Shaping a minibinder against Spiroplasma MraZ

The binder covers a patch of the transcriptional regulator MraZ from Spiroplasma where two helical stretches lie beside a short loop. This surface mixes charged and amide side chains with small hydrophobic ones. The binder is a 76-residue minibinder that meets it with its first helix, its third helix and a loop.

Target sequence: MALLGTYNHTLDDKGRLTIPSKMREQFKDDKVFISLGFDGCVDVRNEAEWLKWTEKVASTGQATAEGRALTRKIMSMSDETTFDNAGRIKISSILQNKANITKDVVIIGNNDHLELWDLKVWEVYIEQAPGIEEAAKNFEEKI

Starting binder sequence: HRRLTAAARLAQRYLPRFRAGGGFGDSSPAELREFIRQARAALAEDPSKDTPRDRKGRRILAAMLDIAEQQLKRKQ

Predicted structure:
Amino acid sequence: MALLGTYNHTLDDKGRLTIPSKMREQFKDDKVFISLGFDGCVDVRNEAEWLKWTEKVASTGQATAEGRALTRKIMSMSDETTFDNAGRIKISSILQNKANITKDVVIIGNNDHLELWDLKVWEVYIEQAPGIEEAAKNFEEKI
Amino acid sequence: HRRLTAAARLAQRYLPRFRAGGGFGDSSPAELREFIRQARAALAEDPSKDTPRDRKGRRILAAMLDIAEQQLKRKQ
Repeated sequence: MALLGTYNHTLDDKGRLTIPSKMREQFKDDKVFISLGFDGCVDVRNEAEWLKWTEKVASTGQATAEGRALTRKIMSMSDETTFDNAGRIKISSILQNKANITKDVVIIGNNDHLELWDLKVWEVYIEQAPGIEEAAKNFEEKI
Repeated sequence: HRRLTAAARLAQRYLPRFRAGGGFGDSSPAELREFIRQARAALAEDPSKDTPRDRKGRRILAAMLDIAEQQLKRKQ
């Protein structure tokens, strides 16, 4: 079952963020894995998807000094946590700083993970991203 | 021929930080204060003759300014 959609929420004073109940259904035993994303967001995965992702990183990220440095940076800022009774997760101060998350957060379902974007960072990203037509052409060239 | 507005040029200068992820996350307070000064000056210029590209650059720079101001508060 895929994580889908776009939602807006606010980070509270304790660094907690409510995750929509539809999305929480994808997290067995309330286990949540949080990591730094590649594009300036915070990634959120359930346990099954976290294990797949770390195995992929372990198999590909150790061959070069650049890969090892990236893996170390991502893993050192990653955390296992749980939803609280109100369906919130805690985002560490380190991840908030690295992802520029301050108050308004865009939560994006991206199939096998959630992405947490600061609203203003998301606006910058969207303004410079290629349009659907251009992106579709690039996608077809890989076939 | 036409040169980009100050806002569009400044936005272009800082876009690589946002493309690579991280934005202003690793910026020092001094670096943030200087960016904020430049961004405010650039956004204060008269937009009445902006092209669509200039307006896009202005929107991007305004978002970057908001991010820089919030990061500066966090780091003080």

All structures and outcomes here come from computational prediction, not measurement. Each round makes one or more changes to the binder and compares the result with the baseline, the best design so far.

Problem: Does Arg59Lys reduce the binder's affinity for the target?

Solution: No, predicted affinity stays about the same. Arg59, on the binder's third helix, forms a salt bridge with target Glu127. Lysine keeps the bridge and also rests against that glutamate, so either positive side chain seems to serve. The baseline keeps arginine.

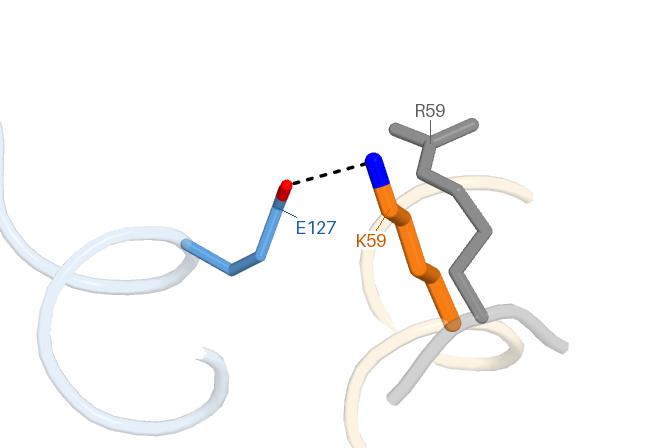
Arg59Lys beside target Glu127, with the old side chain in gray, the new one in orange and the target in blue. These views use one predicted model apiece and draw its polar contacts as dashes; only those that persist from model to model count as bonds in the text.

Problem: Does Gly22Arg/Met64Ile cost us anything in binding?

Solution: Yes, predicted binding falls, and the pair is dropped. In the baseline, the backbone of binder loop residue Gly22 hydrogen-bonds to target Asn100, and Met64 on the third helix lies against target Val124. The variant cannot be placed reliably on the target, and neither change can be blamed alone.

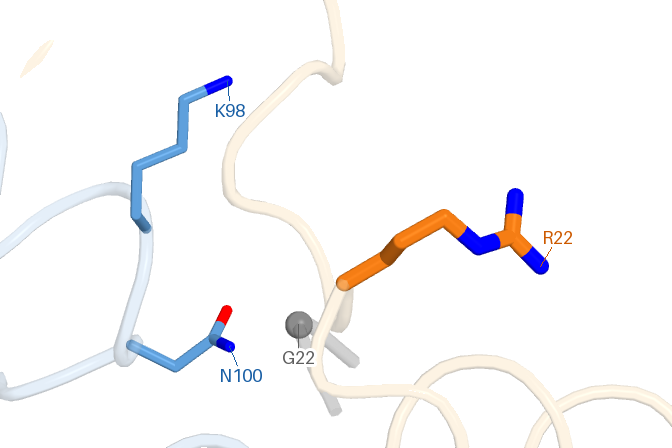
Gly22Arg with target Lys98 and Asn100.

Problem: How would you characterise the outcome of Phe24Leu/Ile60Lys?

Solution: Predicted binding is impaired, so the baseline stands. Binder Phe24 bonds through the loop backbone to target Asn100, while Ile60 on the third helix contacts target Val124 and Glu127. A charge beside that valine may be unwelcome, but the variant's placement is uncertain and the leucine could also be responsible.

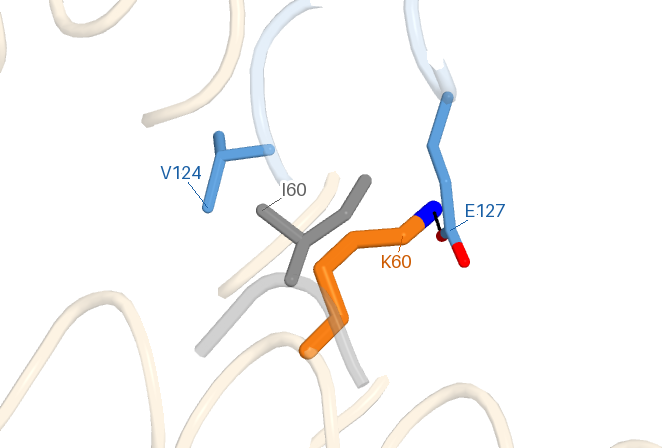
Ile60Lys with target Val124 and Glu127.

Problem: Does the Ala20Leu/Arg74Asn variant enhance binding?

Solution: No, computed binding is essentially unaltered, and neither change is kept. Ala20 on the binder's first helix only grazes target Phe38. Arg74 on its third helix lies against target Gln96 and Asn97 and hydrogen-bonds to the backbone of target Ile101. Neither replacement holds a steady contact. Other contacts shift, and a new salt bridge from binder Arg19 to target Asp39 may help offset the losses.

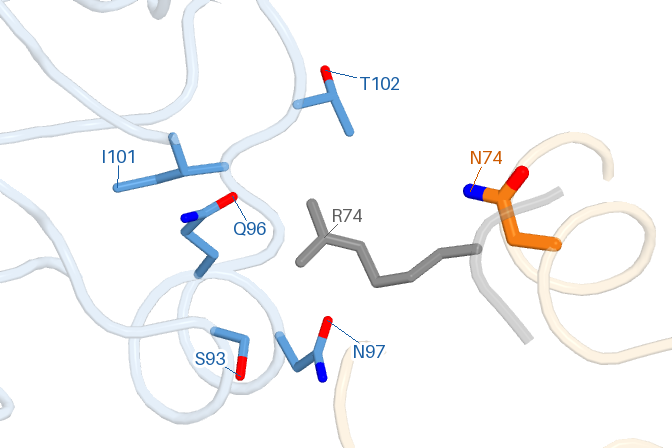
Arg74Asn with target Ser93, Gln96, Asn97, Ile101 and Thr102.

Problem: The claim is that Leu15Lys/Ala20Leu binds better than the baseline. Agree or disagree?

Solution: Disagree; it is predicted to be about equal, and the baseline stays. Both changes are on the binder's first helix, where Leu15 touches target Gln128 and Ala20 brushes target Phe38. The variant has no dependable modelled position, so contacts cannot explain the tie.

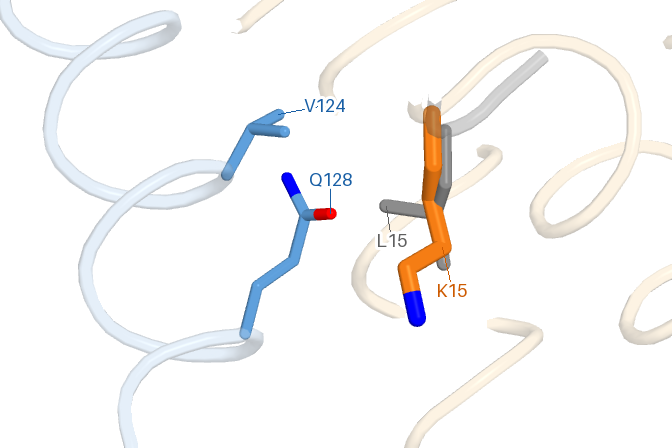
Leu15Lys with target Val124 and Gln128.

Problem: Does Arg19Glu/Arg74Ala compromise recognition of the target?

Solution: Yes, predicted recognition suffers, and the pair is discarded. Arg19 on the binder's first helix scarcely reaches target Gln128, whereas binder Arg74 engages target Gln96, Asn97 and Ile101. Losing the latter might seem the obvious cause, but its earlier replacement alongside Ala20Leu is tolerated. With two changes and no trustworthy model of the complex, the cause stays open.

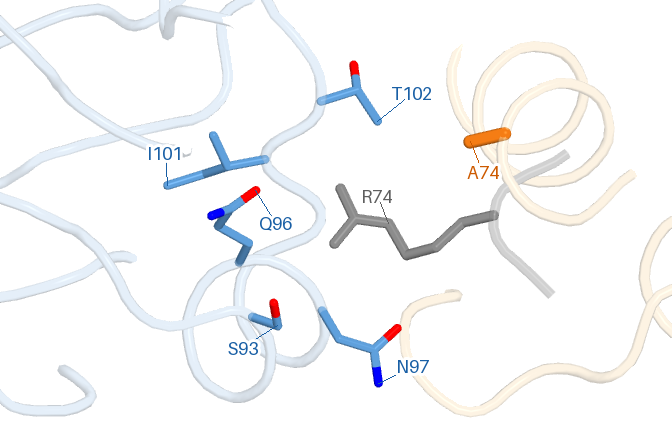
Arg74Ala with target Ser93, Gln96, Asn97, Ile101 and Thr102.

Problem: Does Gly25Ala reduce the binder's affinity?

Solution: No, it raises predicted affinity and joins the baseline. This loop position keeps its backbone hydrogen bond to target Asn100 and now also packs against target Lys98. The added methyl group probably suits the hydrocarbon part of that lysine. Binder Ala63 also gains contact with target Lys120.

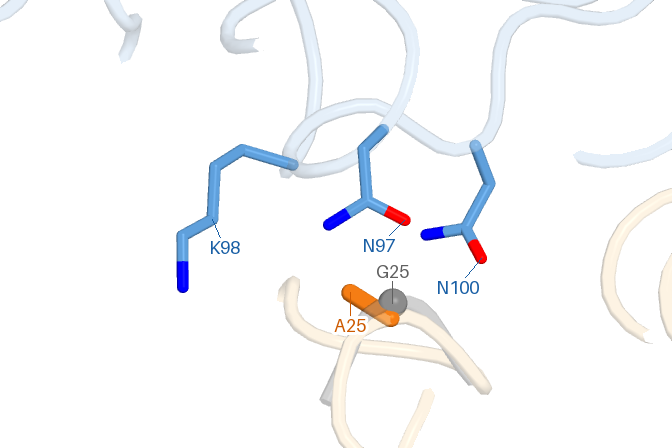
Gly25Ala with target Asn97, Lys98 and Asn100.

Problem: Does Leu15Val/Arg59Lys cost us any binding?

Solution: No, modelled binding holds, though the pair is not adopted. The shorter valine still reaches target Gln128, and lysine preserves the salt bridge to target Glu127. Both replacements appear to do the same jobs as the originals.

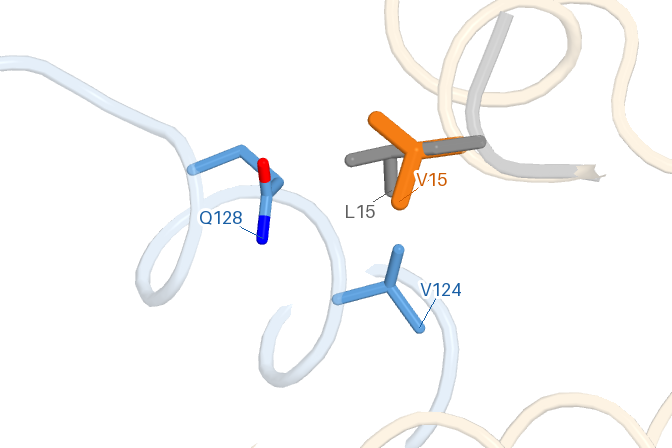
Leu15Val with target Val124 and Gln128.

Problem: How would you characterise the outcome of Arg19Asp/Gly22Asp?

Solution: Predicted binding improves, and both changes enter the baseline. Binder position 19 gives up the hydrogen bond its arginine now makes to target Gln128, while Asp22 retains the loop's backbone bond to target Asn100. Target Asn97 gains hydrogen bonds from binder Lys75 and the backbone of binder Ala25. The loop may be settling more closely, though neither aspartate can take the credit alone.

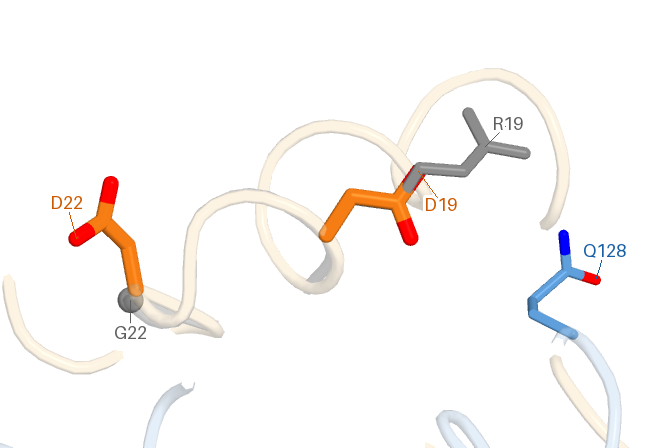
Arg19Asp/Gly22Asp with target Gln128.

Problem: Does the Phe24Ala variant enhance binding?

Solution: No, it greatly reduces predicted binding and is rejected. Binder Phe24 meets target Asn100 through a backbone bond that alanine could also make, so that contact does not explain the loss. The ring may help hold the loop in shape, but the variant gives no reliable binding arrangement in which to check.

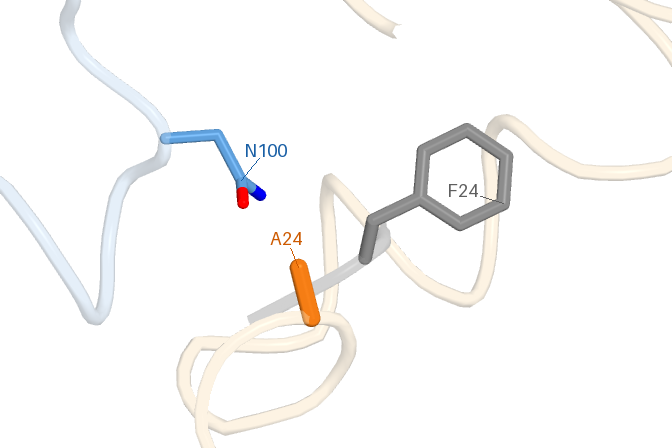
Phe24Ala with target Asn100.

Problem: The claim is that Ala25Gly binds better than the baseline. Agree or disagree?

Solution: Disagree; it is predicted to bind worse, so alanine stays. Glycine keeps the loop's backbone bonds to target Asn97 and Asn100 but loses the packing against target Lys98, which points to the methyl group as useful.

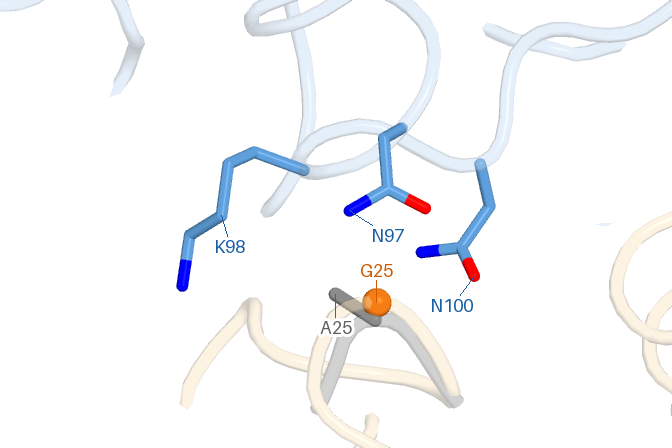
Ala25Gly with target Asn97, Lys98 and Asn100.

Problem: Does Ile67Val compromise recognition of the target?

Solution: Yes, predicted recognition is severely compromised, and isoleucine is retained. On the binder's third helix, Ile67 fits against target Asn100, Lys120 and Val121. Valine, one carbon smaller, no longer reaches the asparagine. Binder Phe24, Ala25 and Lys56 also lose hydrogen bonds to target Asn100, Asn97 and Glu127, respectively. New packing by binder Phe18 and Ala63 suggests that the binder shifts without making up the loss.

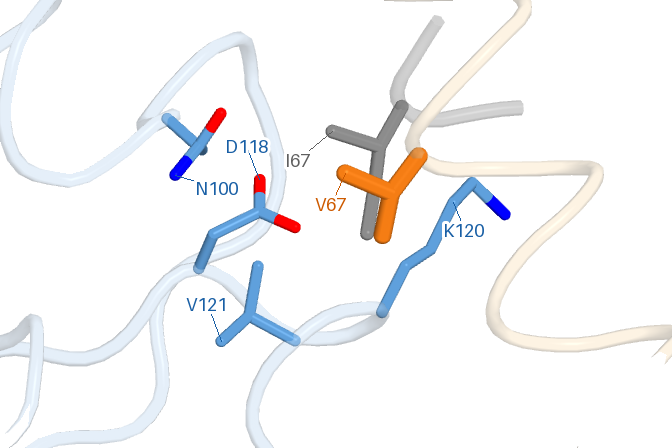
Ile67Val with target Asn100, Asp118, Lys120 and Val121.

Problem: Does Ala25Gly/Gln70Glu reduce the binder's affinity?

Solution: Yes, predicted affinity drops sharply, and the baseline stands. Glycine again gives up contact with target Lys98, while Glu70 on the binder's third helix touches target Thr102 as glutamine does. Packing contacts with target Lys120, Val124 and Glu127 are lost, although binder Asp22 gains a salt bridge to target Lys73. The drop exceeds that of Ala25Gly alone, suggesting that the glutamate adds a penalty in this pairing.

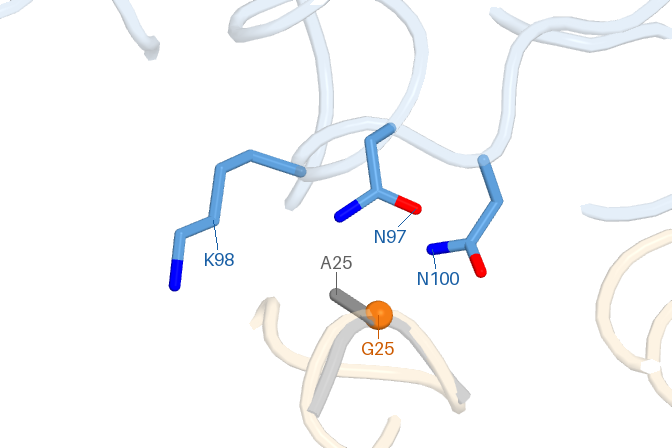
Ala25Gly, one change of the pair, with target Asn97, Lys98 and Asn100.

Problem: Does Gln70Gly cost us anything in binding?

Solution: No, it brings a large predicted gain and becomes part of the baseline. Glutamine rests against target Thr102, whereas glycine hardly reaches it, and neighbouring binder Gln71 gains packing against target Asn100. Glycine usually destabilises a helix, but here removing the side chain may allow a closer fit. That reading is consistent with the similarly sized glutamate bringing no evident benefit.

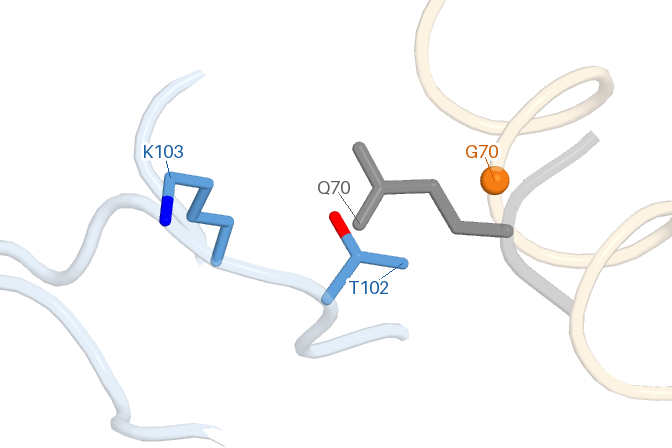
Gln70Gly with target Thr102 and Lys103.

Problem: How would you characterise the outcome of Ala25Gly on this baseline?

Solution: Computed binding is impaired, and alanine remains. Once more the backbone bonds to target Asn97 and Asn100 survive while the contact with target Lys98 disappears. The methyl group seems to matter whether binder position 70 is glutamine or glycine.

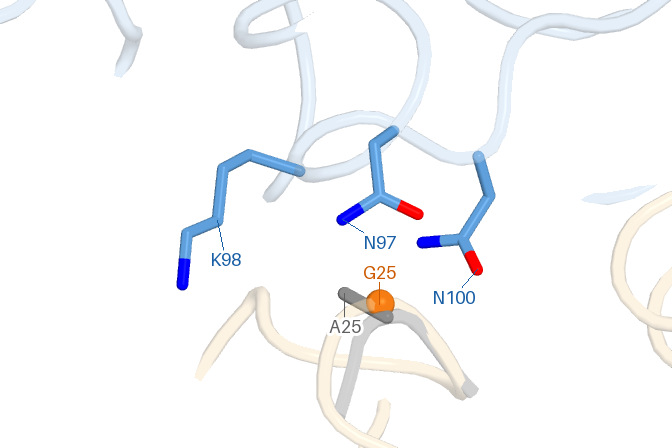
Ala25Gly with target Asn97, Lys98 and Asn100.

Problem: Does the Gln12Glu variant enhance binding?

Solution: No, predicted binding is about the same, and the change is not kept. Neither glutamine nor glutamate at this position on the binder's first helix makes a lasting target contact, so the added charge probably has little to act on.

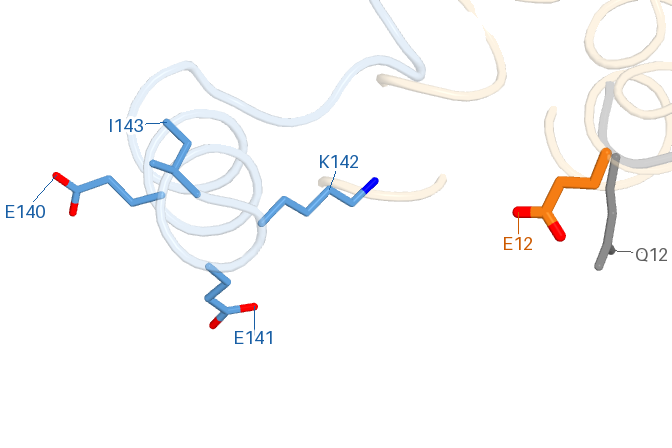
Gln12Glu with target Glu140, Glu141, Lys142 and Ile143.

The best design overall carries Arg19Asp/Gly22Asp/Gly25Ala/Gln70Gly. It is predicted to bind far better than the starting design, and its interface is modelled with confidence.

Final binder sequence: HRRLTAAARLAQRYLPRFDAGDGFADSSPAELREFIRQARAALAEDPSKDTPRDRKGRRILAAMLDIAEGQLKRKQ

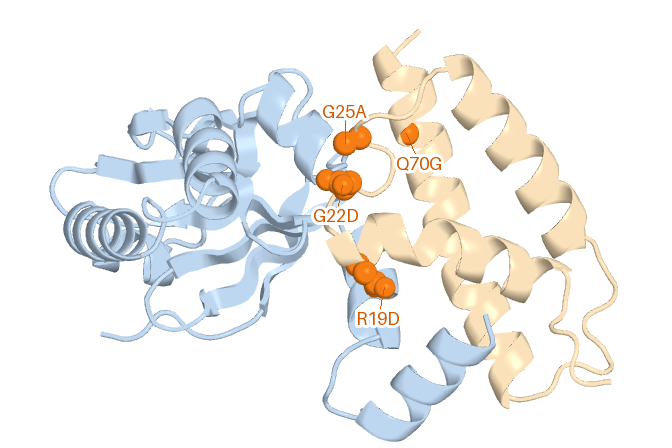
The whole final complex, with the target in pale blue, the binder in pale orange and the side chains that differ from the start as orange spheres.

The predictions favor a binder whose loop backbone, at positions 22, 24 and 25, hydrogen-bonds to target Asn100, with alanine at 25 to pack against target Lys98 and phenylalanine kept at 24. Aspartates at binder positions 19 and 22 are favored as a pair. In the final model, binder Asp22, Asp26 and Asp66 form salt bridges with target Lys73, Lys98 and Lys120, respectively, though the last two aspartates are never varied.

On the binder's third helix, the predictions favor isoleucine at 67, large enough to reach target Asn100, and glycine at 70 beside Gln71. Either arginine or lysine at 59 pairs with target Glu127. The hydrophobic binder residues Phe18, Ile60 and Met64 cover target Val124 and Glu127, though none is tested alone. The clearest things to avoid are shrinking binder Phe24 to alanine, Ile67 to valine or Ala25 to glycine, and glutamate at 70 also looks unfavorable.